The target was a bacterial polynucleotide kinase, or possibly a single domain of that enzyme. The binder was a nanobody of 122 residues.

Target sequence: MFRSLRQAFSGKKPDVRVPHAKGLPLTDREQFGEEAESAQWIGVDLDGTLAEAVPWQGFEHIGKPVPNMVKRLRIWLEMGYRVKIVTARAQNPEEAIPPIKAWLTKNDLPELEITNAKDMDMIELWDDRCVQVVPNTGNPVGPNPEPYRRT

Starting nanobody: EVQLVESGGGLVQPGGSLTLSCAASGFTFWDRAMAWYRQAPGKKRELVAGIGRYGTTYYADSVKGRFTISRDNAKNSVYLQMNSLRAEDTAVYYCAAGKGENINYESDYDYWGQGTLVTVSS

Predicted structure:
């Protein structure tokens, strides 16, 4: 039985955080794996998260892969999780999607869905430019960042 | 021709160790998930351990901490180190190769070896 996101549970050796499921056990492979596709997905931002942030030089210019994020992504895909790239570049999908697909292939990653939008099936988002909030409180998780600390 | 050839099975006492090997040929090895399944008499075949092309490993709860899967892409081989063997580990062990990167789904395994018998005597 695949365990939930509580690492080191029952002496397991944690390497990679497993995403939290929406109130249901995500990890029952008989329920989600062989007989059914899960609608749920993990969102991963491109620039600054999966790829190093670089100054904008057009849709063809994408930074080097970020090793720890690529490692995490590969493990998720091997475990059967659905992953989408969530990127502002996809505001212009005809220009953005082909270079992103080429970048994935160049970096030994499979073709992934690419979007600029979340939907009800997104279970978590990995993004360098976000502040997680405690549900129903408006309070940030962790230190309260200044809105203007980027220039 | 696709071949998966298991070796290393045999008779062992409880608490003993065995190493299973699987030599693969006839297909591209490095980009597939590889797994060990086992089947005891009267039971369904079950996933014991799997290893992805990127190195992610999976173990059944019954073998965690006792078994270790590894692969050597240069030798087109996958291995199962079995330690602290128990009578309930007695089964025919099968090597399997997947269609792609996913390690968890039996339906994704399209090449299977003939199996090697492991007997743990009580």
């Amino acid at each position: 039985m695949f365990r939930s996101l509580r690492q080191a549970f029952s002496g397991k050796k944690p390497d990679v955080r497993v995403p939290h499921a929406k109130g249901l056990p995500l990890t029952d492979r008989e329920q989600f794996g062989e007989e059914a596709e899960s609608a749920q997905w993990i969102g991963v931002d491109l620039d600054g998260t999966l790829a190093e942030a670089v100054p904008w030089q057009g849709f063809e210019h994408i930074g080097k892969p970020v090793p720890n994020m690529v490692k995490r992504l590969r493990i998720w895909l091997e475990m059967g999780y659905r992953v989408k790239i969530v990127t502002a570049r996809a505001q212009n999908p005809e220009e953005a999607i082909p270079p992103i697909k080429a970048w994935l292939t160049k970096n030994d990653l499979p073709e992934l869905e690419i979007t600029n939008a979340k939907d009800m099936d997104m279970i978590e988002l990995w993004d360098d430019r976000c502040v997680q909030v405690v549900p129903n409180t408006g309070n940030p998780v962790g230190p309260n960042p200044e809105p203007y600390r980027r220039t | 021709e696709v071949q998966l050839v298991e070796s290393g099975g045999g008779l062992v006492q409880p608490g003993g160790s065995l190493t299973l090997s699987c030599a693969a040929s006839g297909f591209t090895f490095w980009d597939r998930a590889m797994a060990w399944y086992r089947q005891a008499p009267g039971k369904k075949r079950e996933l014991v351990a799997g290893i992805g092309r990127y190195g992610t490993t999976y173990y059944a709860d019954s073998v965690k901490g006792r078994f270790t899967i590894s692969r050597d892409n240069a030798k087109n081989s996958v291995y199962l180190q079995m330690n602290s063997l128990r009578a309930e580990d007695t089964a025919v062990y099968y090597c399997a190769a997947g269609k792609g990167e996913n390690i968890n789904y039996e339906s994704d395994y399209d090449y299977w070896g003939q199996g090697t018998l492991v007997t743990v005597s009580s």

The site on the target comprised the helix residues E30, R74, I75, L77, E78 and M79, and the loop residues G33, E34, G80, D108 and P110. Numbering runs sequentially along each chain, with no antibody scheme applied.

Nobody measured binding here, and every structure and outcome came from a prediction. Each step edited the template, meaning the best design so far. The first template was the starting nanobody, which could not be placed reliably on the target.

Step 1 tried Y54L+Y58W in the binder's CDR2 loop, where neither tyrosine had known contacts. The variant's predicted affinity was lower than the template's. It had no dependable pose either, so contacts could not explain the drop.

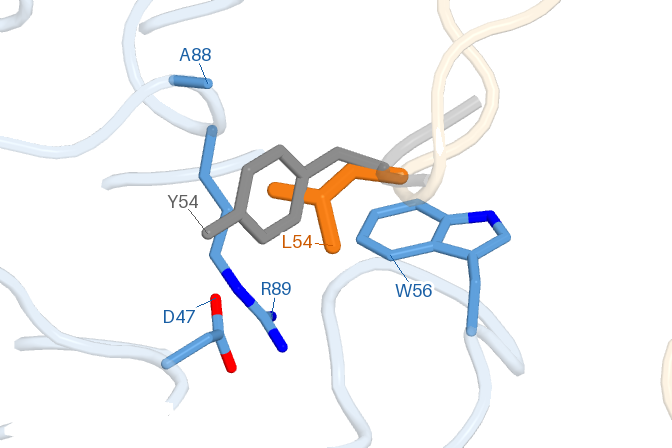
Y54L near target D47, W56, A88 and R89, with the old binder laid onto the new pose, the old side chain gray, the new one orange and target residues blue. Only one of the repeated predictions is pictured each time, with dashes for its possible hydrogen bonds; the description keeps to bonds found in a majority of the models.

Step 2, Y54H+E101R, paired a smaller ring in CDR2 with a charge reversal in CDR3, again at positions without known partners. The prediction called binding weakened. The placement stayed uncertain, and so did the cause.

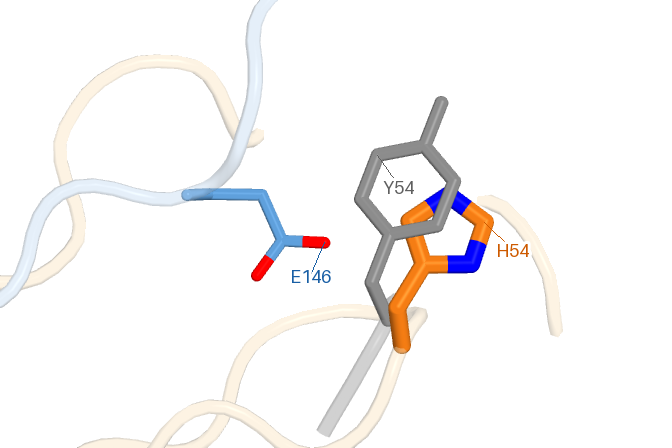
Y54H near target E146, with the old binder overlaid on the new pose.

Step 3 made Y58E+S107R, putting charges at two positions with no established contacts. This sequence was predicted to bind about as tightly as the template, which stayed in place. Binder E58 only grazed target M79 and R107 found no lasting partner, so probably neither added much.

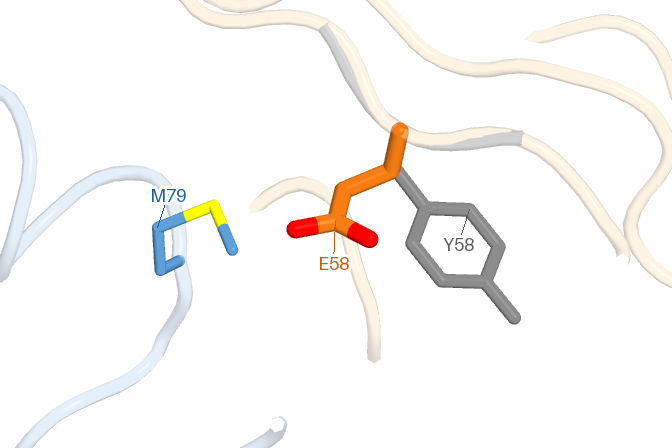
Y58E beside target M79, with the old binder overlaid.

Step 4 was Y54W alone, enlarging a tyrosine whose partners were still unknown. Its computed effect was to improve binding greatly, and the variant became the template. Binder W54 lay against target R74, E78 and D108, hydrogen bonded to D108, and used its backbone to bond to E78. Tryptophan likely suited this spot because its broad ring can cover the carbon stretches of charged side chains while its NH donates a hydrogen bond.

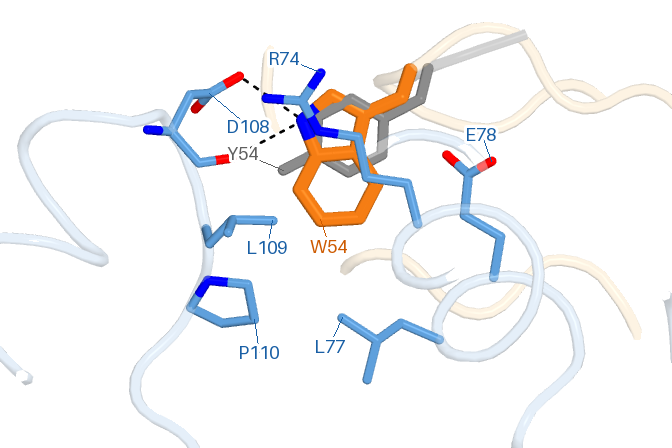
Y54W among target R74, L77, E78, D108, L109 and P110.

Step 5, W54Y+Y105I, changed that tryptophan and a CDR3 tyrosine resting on target E30, E34 and G80. Binding was expected to fall sharply. In a shifted pose, binder Y54 still reached target R74 and E78 and bonded to the backbone of D108, but no longer packed against D108. Binder I105 held no consistent contact. The smaller ring at 54 probably filled the spot less well, though either edit could have contributed.

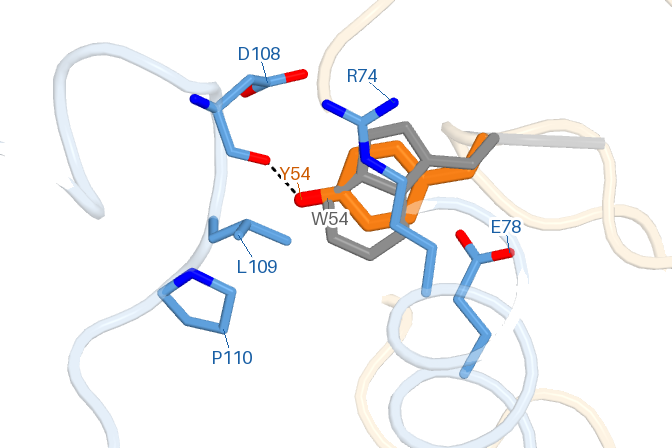
W54Y among target R74, E78, D108, L109 and P110, with the old binder overlaid.

Step 6, W54E, put an acid in place of the ring lying on target R74, E78 and D108. For predicted binding, this was a long way backward. No reliable pose remained. Losing the ring and bringing a negative charge toward two target acids were both plausible causes.

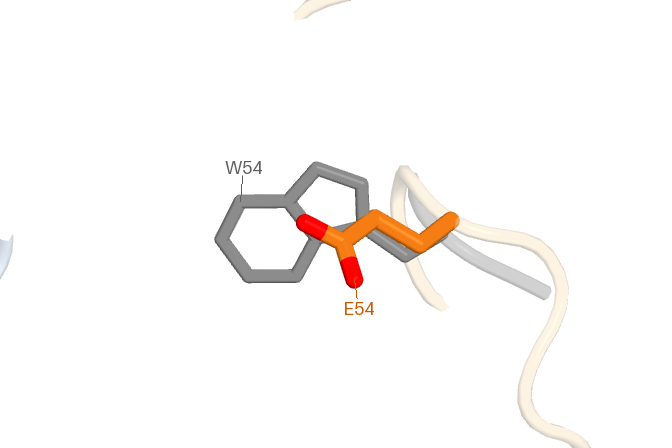
W54E with the old binder overlaid and no target residue near enough to draw.

Step 7, W54Q+E101T, replaced the same tryptophan along with binder E101, which leaned on target L77. Modelled affinity was far below the template's. The nanobody again lacked a settled position, suggesting that a neutral polar side chain could not stand in for the ring, although E101T was not tested separately.

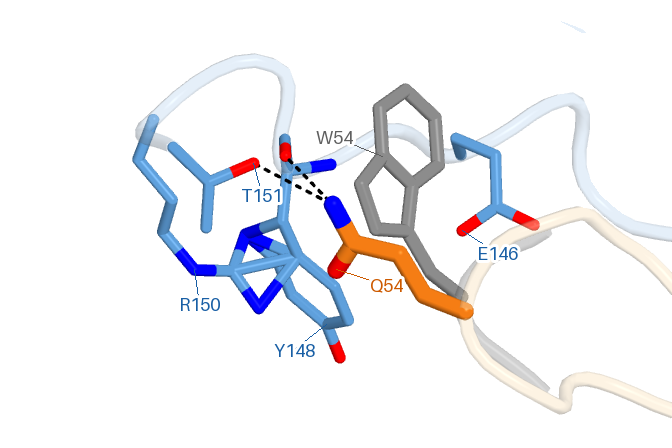
W54Q near target E146, Y148, R150 and T151, with the old binder overlaid.

Step 8 was N104R+S107R in CDR3, where N104 touched target M79 and S107 hydrogen bonded to target E34. The predicted verdict was improved binding, and both edits joined the template. Binder R104 stayed on M79, while R107 gave up the E34 bonds and merely brushed target F32. The pose moved, bringing binder Y58 onto target M79 and binder E101 onto target P110, and taking Y105 off target E34. Extra positive charge may have suited this acid-rich site, but neither arginine could be credited alone.

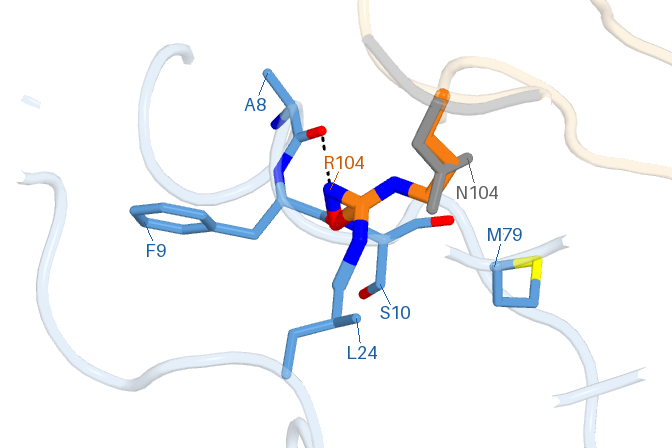
N104R with target A8, F9, S10, L24 and M79, and the old binder overlaid.

Step 9 tried T56I+E101R. Binder T56 sat against target E78 and M79, bonding to E78 through both backbone and side chain, while E101 touched target L77 and P110. The new sequence was predicted to bind far more loosely. Binder I56 packed against target R74, I75 and E78 without either hydrogen bond, and R101 kept the old partners. As the pose shifted, binder I103 lost its packing on E78. These losses around E78 probably outweighed the gains, which included a salt bridge from binder R104 to target E30.

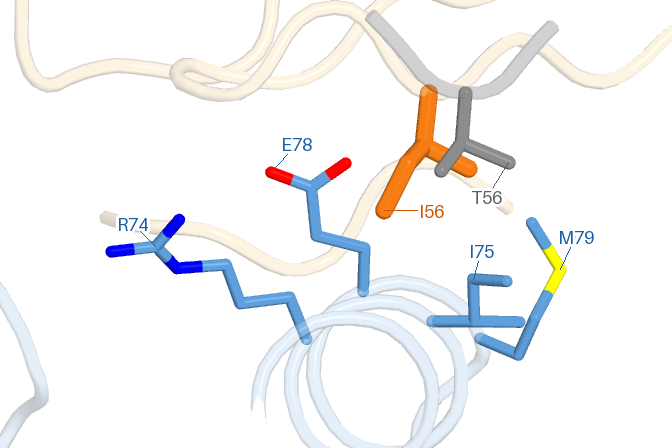
T56I beside target R74, I75, E78 and M79.

Step 10, E101N, changed only the glutamate lying on target L77 and P110. It did essentially nothing to predicted binding and was not kept. In an altered pose, binder N101 just skimmed target L77, E78 and P110, implying that the glutamate had offered little net benefit.

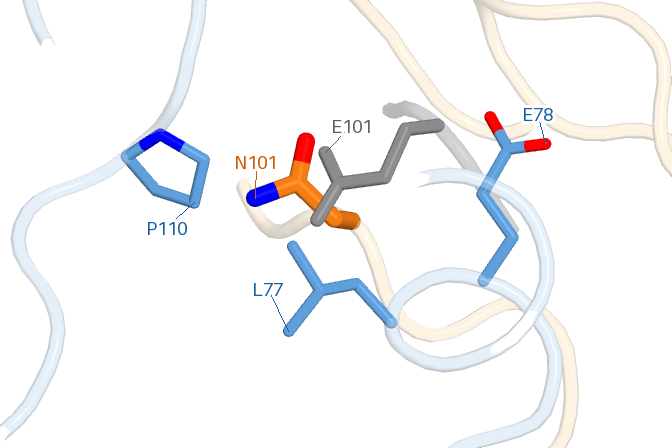
E101N beside target L77, E78 and P110.

Step 11, R53K, edited a CDR2 arginine that formed a salt bridge with target D108 and bonded through its backbone to target E78. Binding was expected to stay about level, and the template kept its arginine. Lysine preserved both interactions despite a shift in pose, so either positive side chain appeared to serve.

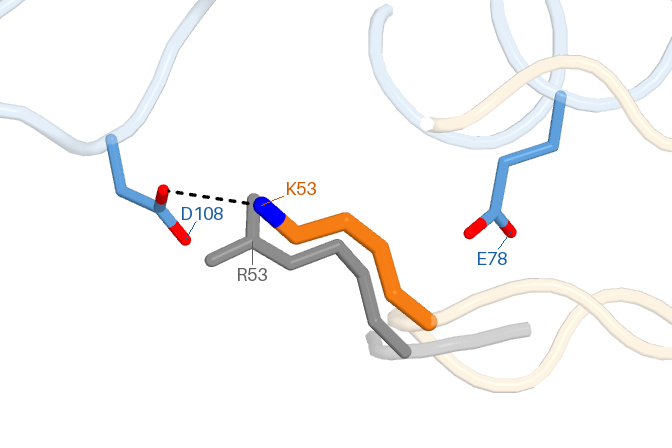
R53K with target E78 and D108.

Step 12 made E101Y+N102R. Binder E101 rested on target L77 and P110, and N102 made only faint contact with target L77, E78 and G80. In predicted binding the pair was an improvement, and it became the template. Binder Y101 covered L77, E78 and P110, and R102 settled against G80. The pose adjusted, and binder R104 gained a hydrogen bond to the backbone of target M79. An aromatic ring on leucine and proline, more positive charge, or both could have helped.

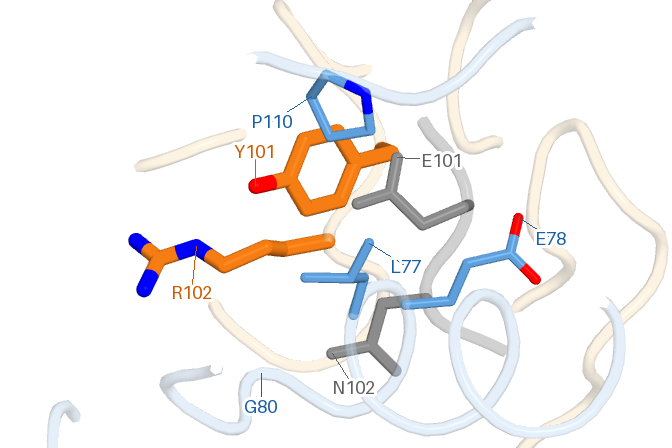
E101Y+N102R with target L77, E78, G80 and P110.

Step 13, Y105L, replaced the ring that lay against target E34 and G80. Computed affinity was about the same, and the template did not change. Binder L105 scarcely reached target E37, and in the shifted pose R104 lost its bond to target M79. Those interactions therefore seemed dispensable.

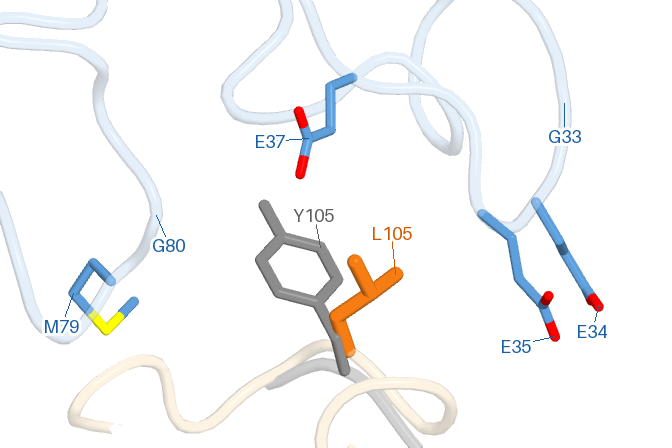
Y105L with target G33, E34, E35, E37, M79 and G80.

Step 14 was W54N+T56A. Binder W54 now covered target R74, E78 and P110 and bonded to E78 and D108, while T56 held target E78 and M79. The prediction was for greatly weakened binding. No trustworthy pose emerged, plausibly because the large ring and the threonine hydroxyl disappeared together.

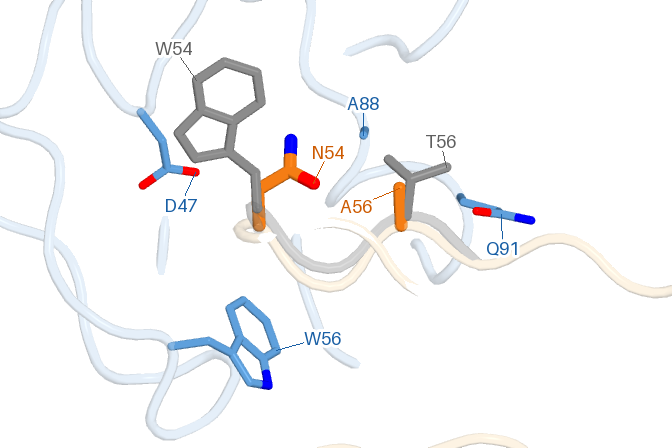
W54N+T56A near target D47, W56, A88 and Q91, with the old binder overlaid.

Step 15, T56V+Y101N, edited the threonine bonded to target E78 and the tyrosine spanning target L77, E78 and P110. This sequence was modelled as binding much more loosely. Binder V56 packed against target I75, E78 and M79 and kept its backbone bond but not the side-chain one, while N101 hardly met E78. Valine resembles threonine in shape but lacks the hydroxyl, so that group may have mattered, though the lost packing at 101 could share the blame.

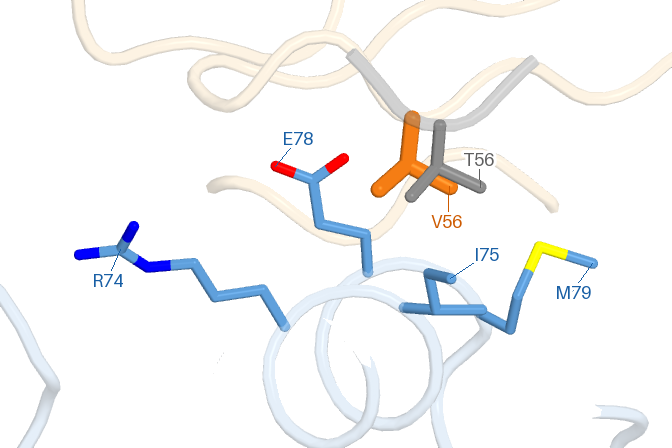
T56V beside target R74, I75, E78 and M79.

Step 16, W54K+T56H, again changed the tryptophan and threonine that gripped target E78. Its predicted effect was to reduce binding severely. The nanobody could not be positioned with confidence. Lysine presumably could not supply a flat surface, and histidine may have fitted poorly in threonine's place, but the two effects could not be separated.

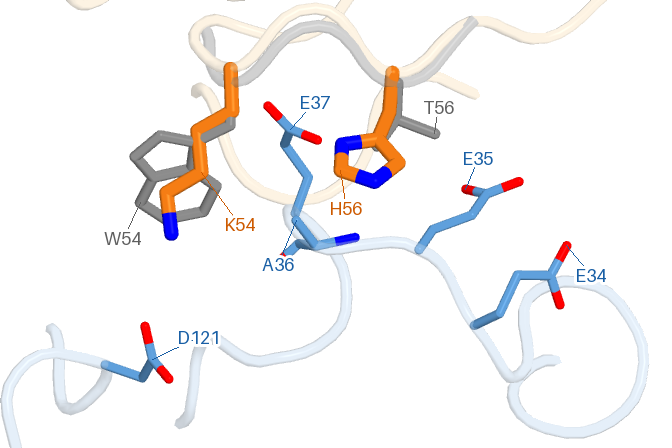
W54K+T56H near target E34, E35, A36, E37 and D121, with the old binder overlaid.

The best design overall was the template from step 12, carrying Y54W+E101Y+N102R+N104R+S107R. It was predicted to bind far better than the start, with a confidently modelled interface.

Final nanobody: EVQLVESGGGLVQPGGSLTLSCAASGFTFWDRAMAWYRQAPGKKRELVAGIGRWGTTYYADSVKGRFTISRDNAKNSVYLQMNSLRAEDTAVYYCAAGKGYRIRYERDYDYWGQGTLVTVSS

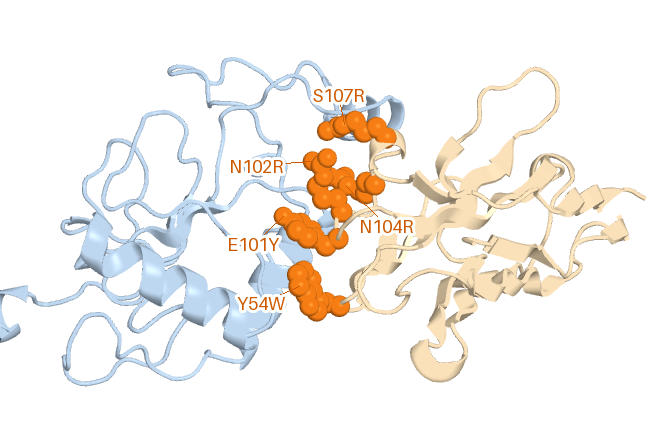
The whole final complex, with the target pale blue, the binder pale orange and side chains that differ from the start shown as orange spheres.

The predictions favored a binder that surrounded target E78, with hydrogen bonds from binder positions 53, 54, 56 and 103. The clearest preference was tryptophan at 54, the only edit shown to improve predicted binding by itself. Beside it, either arginine or lysine at 53 paired with target D108, and threonine at 56 offered E78 a hydroxyl.

In CDR3, the predictions favored tyrosine at 101, over target L77 and P110, together with arginine at 102, as well as arginines at 104 and 107. Each of those gains was seen only as a pair. Binder Y58, I103 and R104 packed around target M79, while position 105 tolerated leucine.

The edits to avoid were smaller or charged replacements for W54, and probably any loss of T56. Every variant that gave up either residue was predicted to bind far worse, although T56 was never edited alone.